Client: The target is a bacterial Holliday junction resolvase: MVRAFTVPGEPKGKGRPRFNPMNPAAHPRTPEATLVYENLIGWEYRRQCKGGFPEKVPVRMQIKAYYTIPASASKKRKQMMANGEERPTKKPDIDNVVKVYADALNHLAYHDDSQVVSITCEKYYSEEPRVEVILSDTEEEL

The starting minibinder is: SVYELAEAIFNALPKIVGPDEAFAILGLAAYKLYNSGSKDEKKFAADFNNNLVKVMDEYYEKNQ

Predicted complex (target, then binder):
Amino acid sequence: MVRAFTVPGEPKGKGRPRFNPMNPAAHPRTPEATLVYENLIGWEYRRQCKGGFPEKVPVRMQIKAYYTIPASASKKRKQMMANGEERPTKKPDIDNVVKVYADALNHLAYHDDSQVVSITCEKYYSEEPRVEVILSDTEEEL
Amino acid sequence: SVYELAEAIFNALPKIVGPDEAFAILGLAAYKLYNSGSKDEKKFAADFNNNLVKVMDEYYEKNQ
């Protein structure tokens, strides 16, 4: 089974959880900006995909994050960015992009994110900033 | 009024495009306002976003 969807806009990553020093027993809170982005991921998944993978089924996740091409870049540099010859070396970092997507899809695309047995994430530039996600059961190359 | 227009859109949109699309449209609008808005607009957008999740959860629970 293959499920694919696209989240519009500049790629975002998981923000650091907020800790309450006045109550150490309180659970850390996800930053507001991260919650807002995770909700967007969830809405786009529901809109573009039907259902999820069954409990205990291994899932592969492939992420392509498309970053904004700077308006200030030269024409030649913009072409190199658009065709993949130049890749982004700016935030959000790949690990934070992976984390926000894995967390947002938990209890939605899969029962538990421990089911995700393979993840790839690549950064690209594009004139249309977005994040493309493909989920599959693990037996087939994507 | 703005209130009456907003209520009409909110009541009609799921019937026109379907519930999944309606929630995504409203969610994306709130997300765009959150990213580009002033401090007060960011607060409004985040509150709307959280309330939309609750409305969505209730909608799917009742239609299971």

Consultant: All structures and binding effects here are computed predictions, not laboratory measurements.

Client: What does D20G do to the binder?

Consultant: It is predicted to weaken binding, so the starting design remains the reference, the best so far and the basis for further swaps. D20, in helix 2, lies against target R46 and forms a salt bridge with target K50. Glycine can do neither, and the binder's placement becomes uncertain.

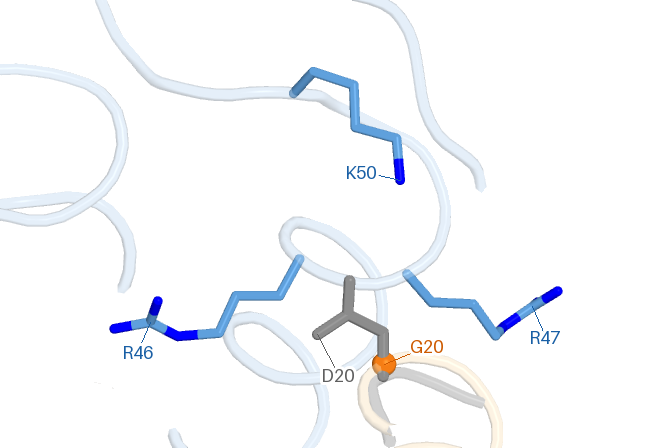
D20G near target R46, R47 and K50, with the old side chain gray, the new one orange and target residues blue. These views use one predicted model apiece and draw its polar contacts as dashes; the description keeps to bonds found in a majority of the models.

Client: And N50Q, in helix 3?

Consultant: This design ranks better and becomes the reference. N50 only grazes target N39, and Q50 makes no consistent contact here, so the contacts don't explain the gain.

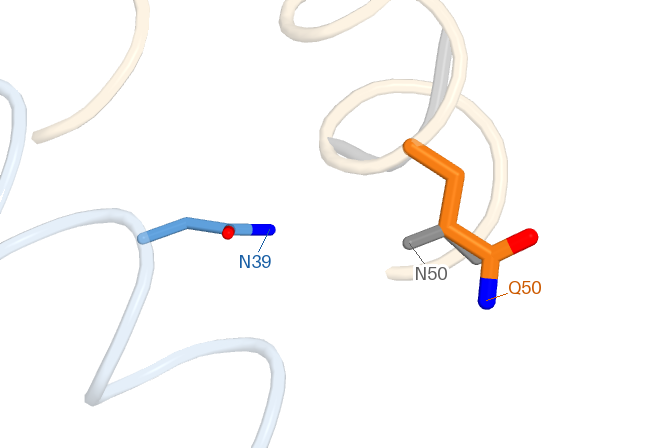
N50Q beside target N39.

Client: What about M56P, in the same helix?

Consultant: It is predicted to be severely damaging and is dropped. M56 rests on target W43 and R46, whereas the proline design finds no reliable binding position. Proline lacks a backbone amide hydrogen and may disturb the helix in this particular sequence.

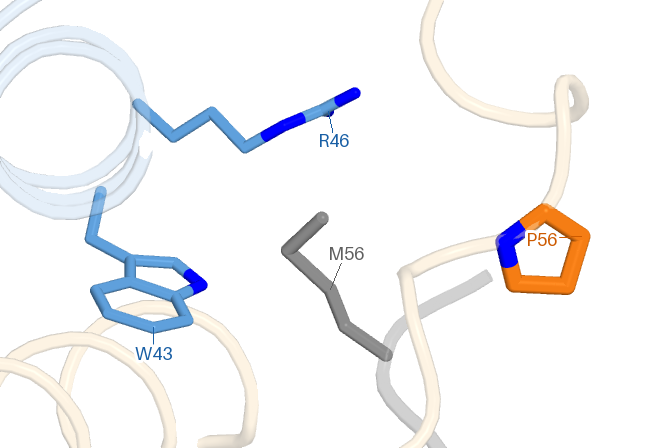
M56P laid onto the reference pose, with target W43 and R46.

Client: How do A24S, G27F and N49S fare together?

Consultant: Predicted affinity rises, and all three are kept. In helix 2, A24 lay against target W43 and R47; serine hydrogen-bonds to both and to E44. G27 hardly reached target W43, while phenylalanine meets N39, L40 and W43, plausibly filling a gap. In helix 3, S49 keeps asparagine's contact with target V36 and hydrogen bond to N39, but loses W43.

Elsewhere, binder F23 gains target W43 and binder Y31 gains target G9 and E10, while binder D20, E21 and L52 lose contacts. No single swap can take the credit.

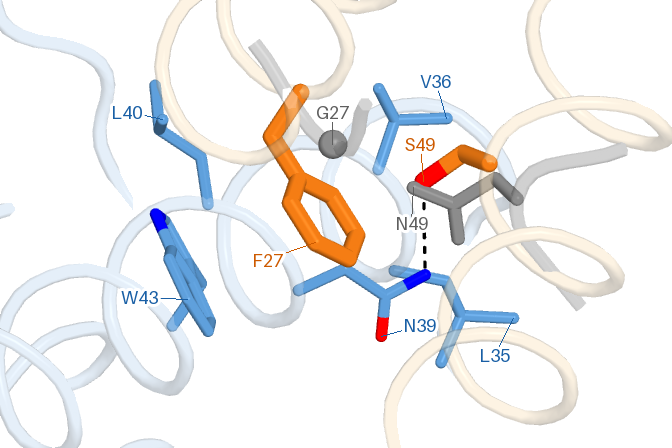
N49S and G27F with target L35, V36, N39, L40 and W43.

Client: What about V2I, F27S and V53I?

Consultant: That design ranks far worse, so the reference stands. Of the target residues F27 covered, serine reaches only L40. Binder position 2 has no stable contact either way, and I53 meets target N39 as valine did. Losing the ring is the likeliest cause, though it isn't isolated.

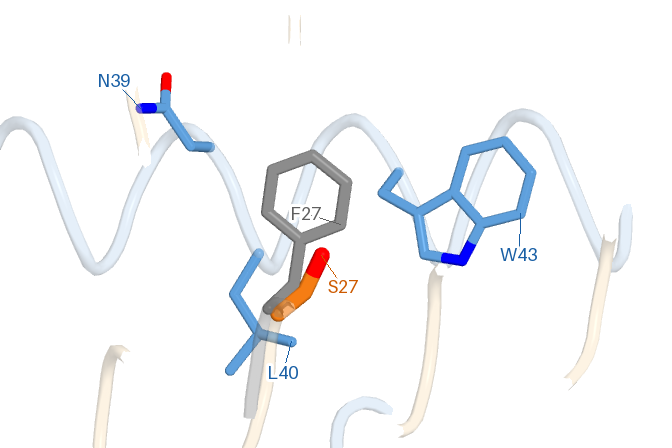
F27S with target N39, L40 and W43.

Client: And Y31R, in helix 2?

Consultant: It is predicted to be deleterious and isn't kept. Y31 nestles among target G9, K12, V36, Y37 and L40 and hydrogen-bonds to the backbone of E10. Arginine preserves that bond but otherwise touches only V36 and Y37. A broad ring seems to fit better between the target's loop and helix.

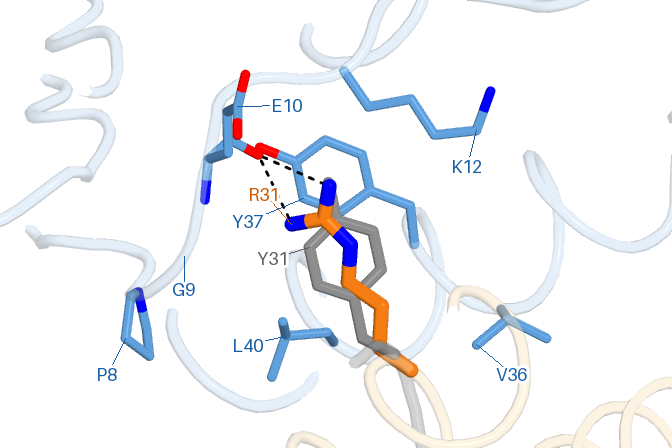
Y31R with target G9, E10, K12, V36, Y37 and L40.

Client: What does V53P do?

Consultant: Predicted affinity falls sharply, and valine stays. V53 leans on target N39; with proline, the binder has no dependable placement, perhaps because helix 3 is distorted.

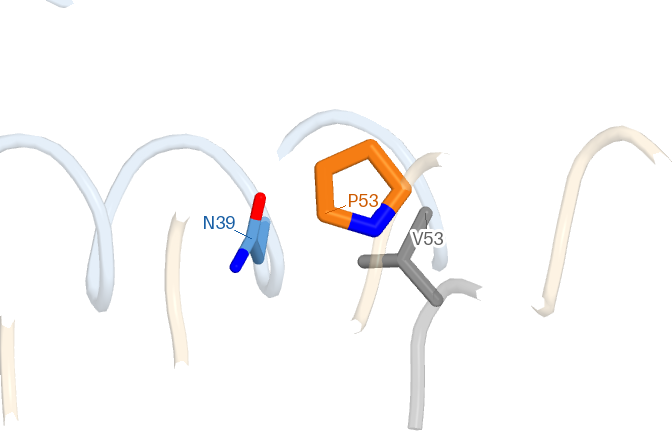
V53P laid onto the reference pose, with target N39.

Client: How about A46G, in helix 3?

Consultant: It is predicted to be tolerated, leaving the reference unchanged. Alanine contacts target E32, whereas glycine just brushes V36, and binder Y34 loses its hydrogen bond to E32. Those interactions appear to contribute little.

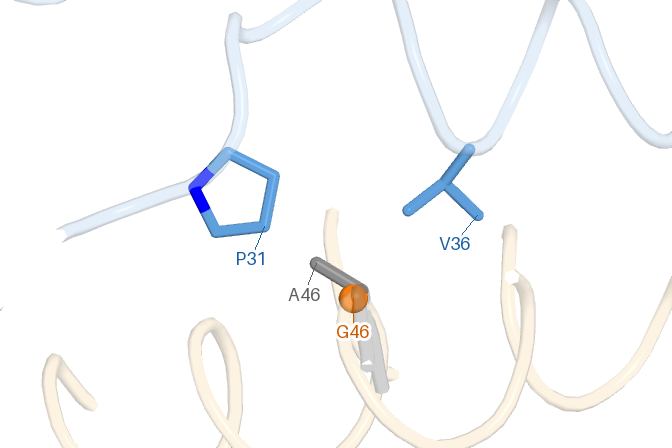
A46G with target P31 and V36, the old binder laid onto the new pose.

Client: And Q50N?

Consultant: The reversal is predicted to be neutral, so Q50 stays. In this background either amide hydrogen-bonds to target N39, and glutamine's earlier advantage no longer shows.

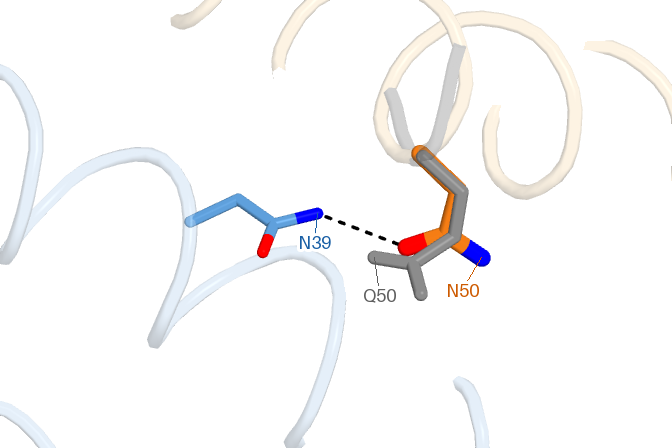
Q50N beside target N39.

Client: What does M56P do in the current reference?

Consultant: It is predicted to be advantageous and is carried forward. Proline keeps methionine's contact with target W43 but loses R46, and binder Y60 also loses W43, so the contacts don't account for the gain. The same swap ranked far worse before A24S, G27F and N49S. Perhaps that set anchors the binder well enough to accommodate an altered helix 3.

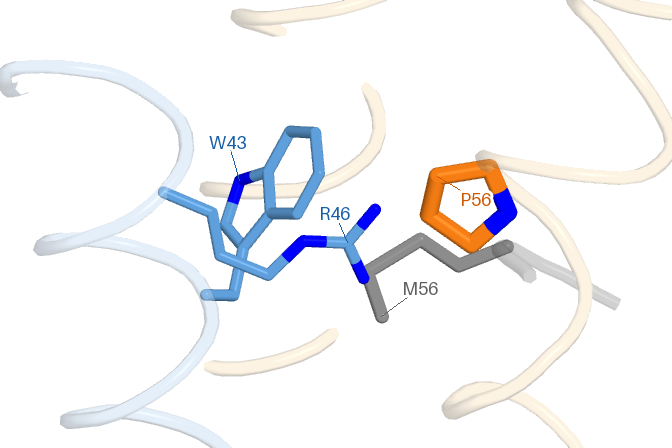
M56P with target W43 and R46.

Client: What about A6V, in helix 1?

Consultant: The design ranks better and becomes the reference. Neither residue has a lasting contact with the target. Valine might improve packing within the binder, but that is conjecture.

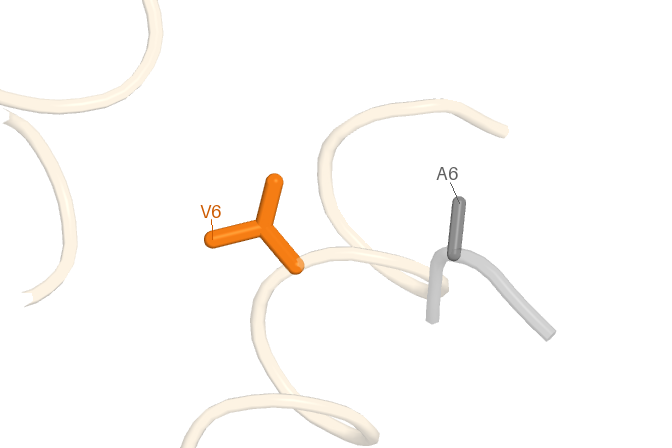
A6V, the old binder laid onto the new pose, with no target residue nearby.

Client: And V53A?

Consultant: Predicted affinity falls, so the reference keeps valine. Alanine scarcely reaches target N39, which valine sat against, and binder Q50 loses its hydrogen bond to N39. A looser fit there may be the cost in this background.

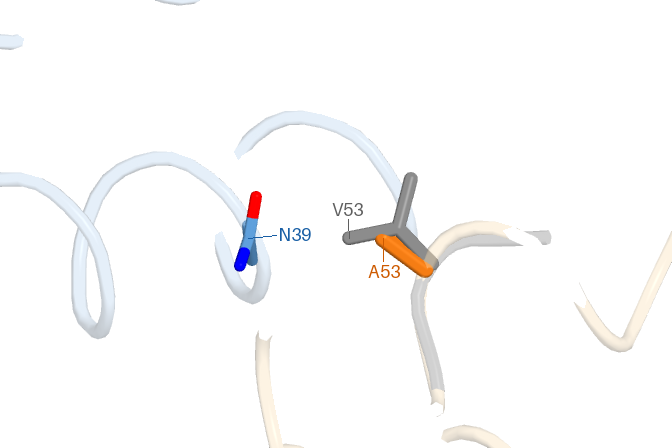
V53A beside target N39.

Client: How do A46R, V53D and D57Q fare, all in helix 3?

Consultant: They are predicted to weaken binding greatly, and none is kept. Binder R46 adds a salt bridge to target E32, which alanine merely touched, and reaches V36. Binder D53 still meets target N39 and takes over the salt bridge to target R46 that D57Q gives up.

Binder Y34 and Q50 gain contacts with target A33 and L35, but binder D20 and Q50 lose hydrogen bonds to target W43 and N39, and binder S24 no longer packs against target R47. The new charges may cost more to shield from water than they repay, though no one swap can be blamed.

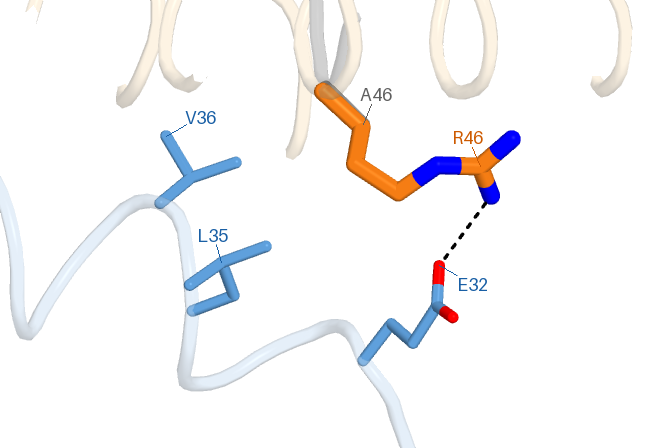
A46R with target E32, L35 and V36.

Client: What about I16K, in helix 1?

Consultant: It ranks far worse and is discarded. I16 makes no regular target contact, yet with lysine the complex can't be placed reliably. Isoleucine may support the binder's own fold, where a charge would fit poorly.

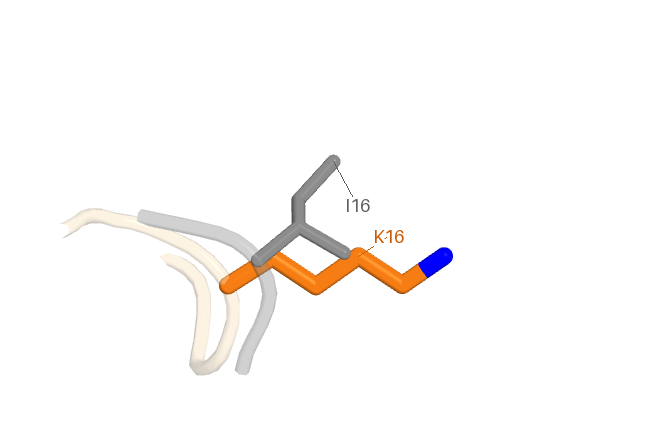
I16K laid onto the reference pose, with no target residue nearby.

Client: And P14R, S24A and V53A together?

Consultant: The set is predicted to strengthen binding and gives a new reference. Position 14, in helix 1, has no persistent target contact before or after. A24 stays against target R47 but gives up serine's hydrogen bonds to W43, E44 and R47. A53 again only skims target N39, and binder Q50 loses its bond there, while binder Y60 regains target W43.

The contacts don't readily explain this, and V53A alone ranked worse. Replacing proline may steady helix 1, but that swap isn't tested separately.

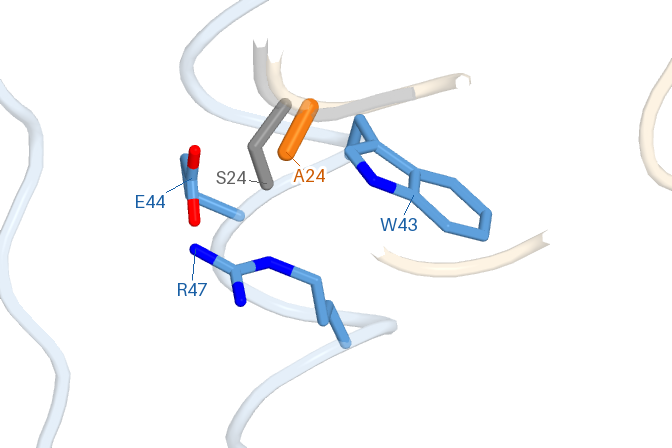
S24A with target W43, E44 and R47.

Client: What does Y34F do, in helix 2?

Consultant: It ranks about the same, so tyrosine stays. Both rings lie on target E32, A33 and V36. Only the hydroxyl's bond to E32 goes, again suggesting that it is dispensable.

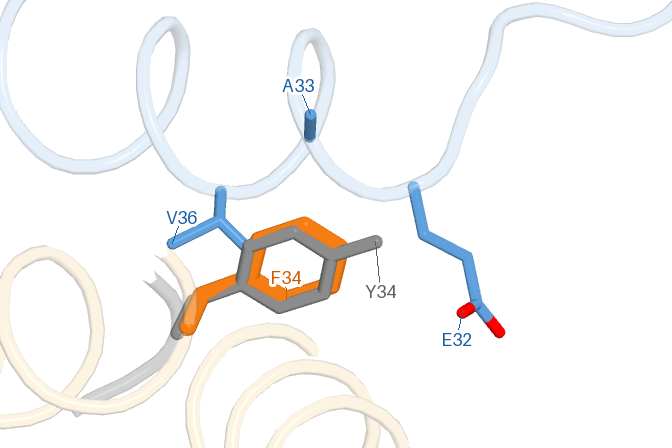
Y34F with target E32, A33 and V36.

Client: How about F27L?

Consultant: It is predicted to be damaging, and F27 remains. Leucine reaches the same target residues, N39, L40 and W43, and binder A53 even gains contact with N39. The larger, flat ring probably covers this surface more fully.

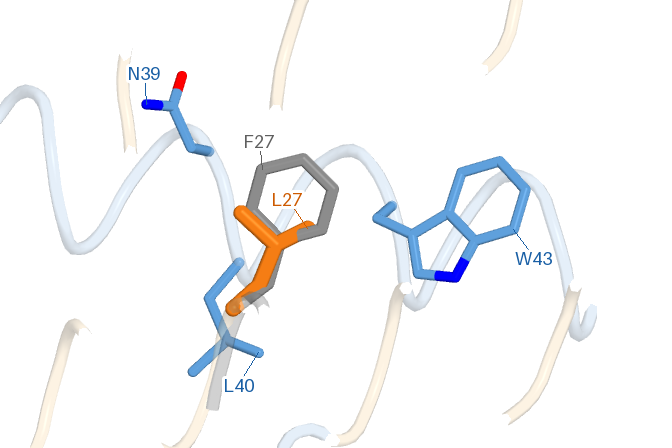
F27L with target N39, L40 and W43.

Client: And L28N, in helix 2?

Consultant: Predicted affinity falls steeply, so leucine stays. L28 sits on target P8 and L40, while the asparagine design has no convincing bound arrangement. A polar amide presumably suits this nonpolar patch poorly.

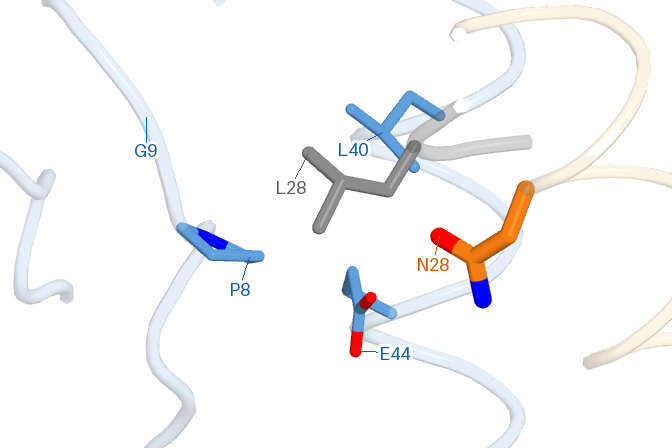
L28N with target P8, G9, L40 and E44.

Client: Which design is best overall?

Consultant: The current reference, which ranks far better than the start and has a confidently predicted interface. It carries A6V, P14R, G27F, N49S, N50Q, V53A and M56P: SVYELVEAIFNALRKIVGPDEAFAILFLAAYKLYNSGSKDEKKFAADFSQNLAKVPDEYYEKNQ

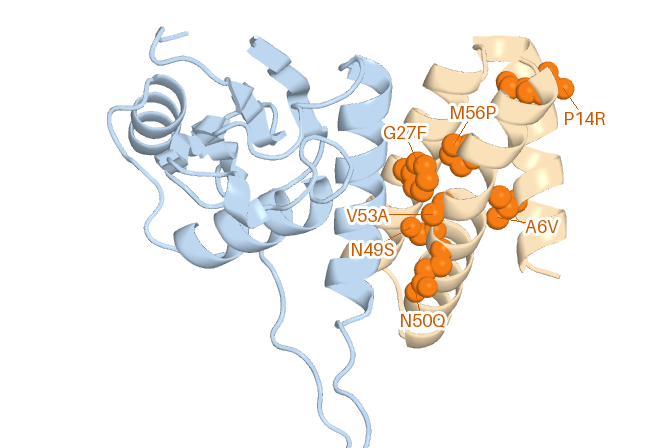
The final complex, with the target pale blue, the binder pale orange and side chains that differ from the start as orange spheres.

Client: What does this target want from a binder?

Consultant: The predictions favor a largely nonpolar helix 2 covering target V36, L40 and W43. That means phenylalanine at binder position 27, leucine at 28, and tyrosine at 31 reaching the target's loop. Aspartate is preferred to glycine at 20. Either tyrosine or phenylalanine serves at 34, and small residues appear at 24 and 49 in the improved designs. In helix 3, binder S49 bonds to target N39, binder P56 and Y60 meet target W43, and binder D57 pairs with target R46.

They disfavor smaller residues at 27, asparagine at 28, arginine at 31, proline at 53, and lysine at 16, even though that position is off the interface. Extra salt bridges don't guarantee a predicted gain, and swaps such as M56P need judging afresh when the surrounding sequence changes.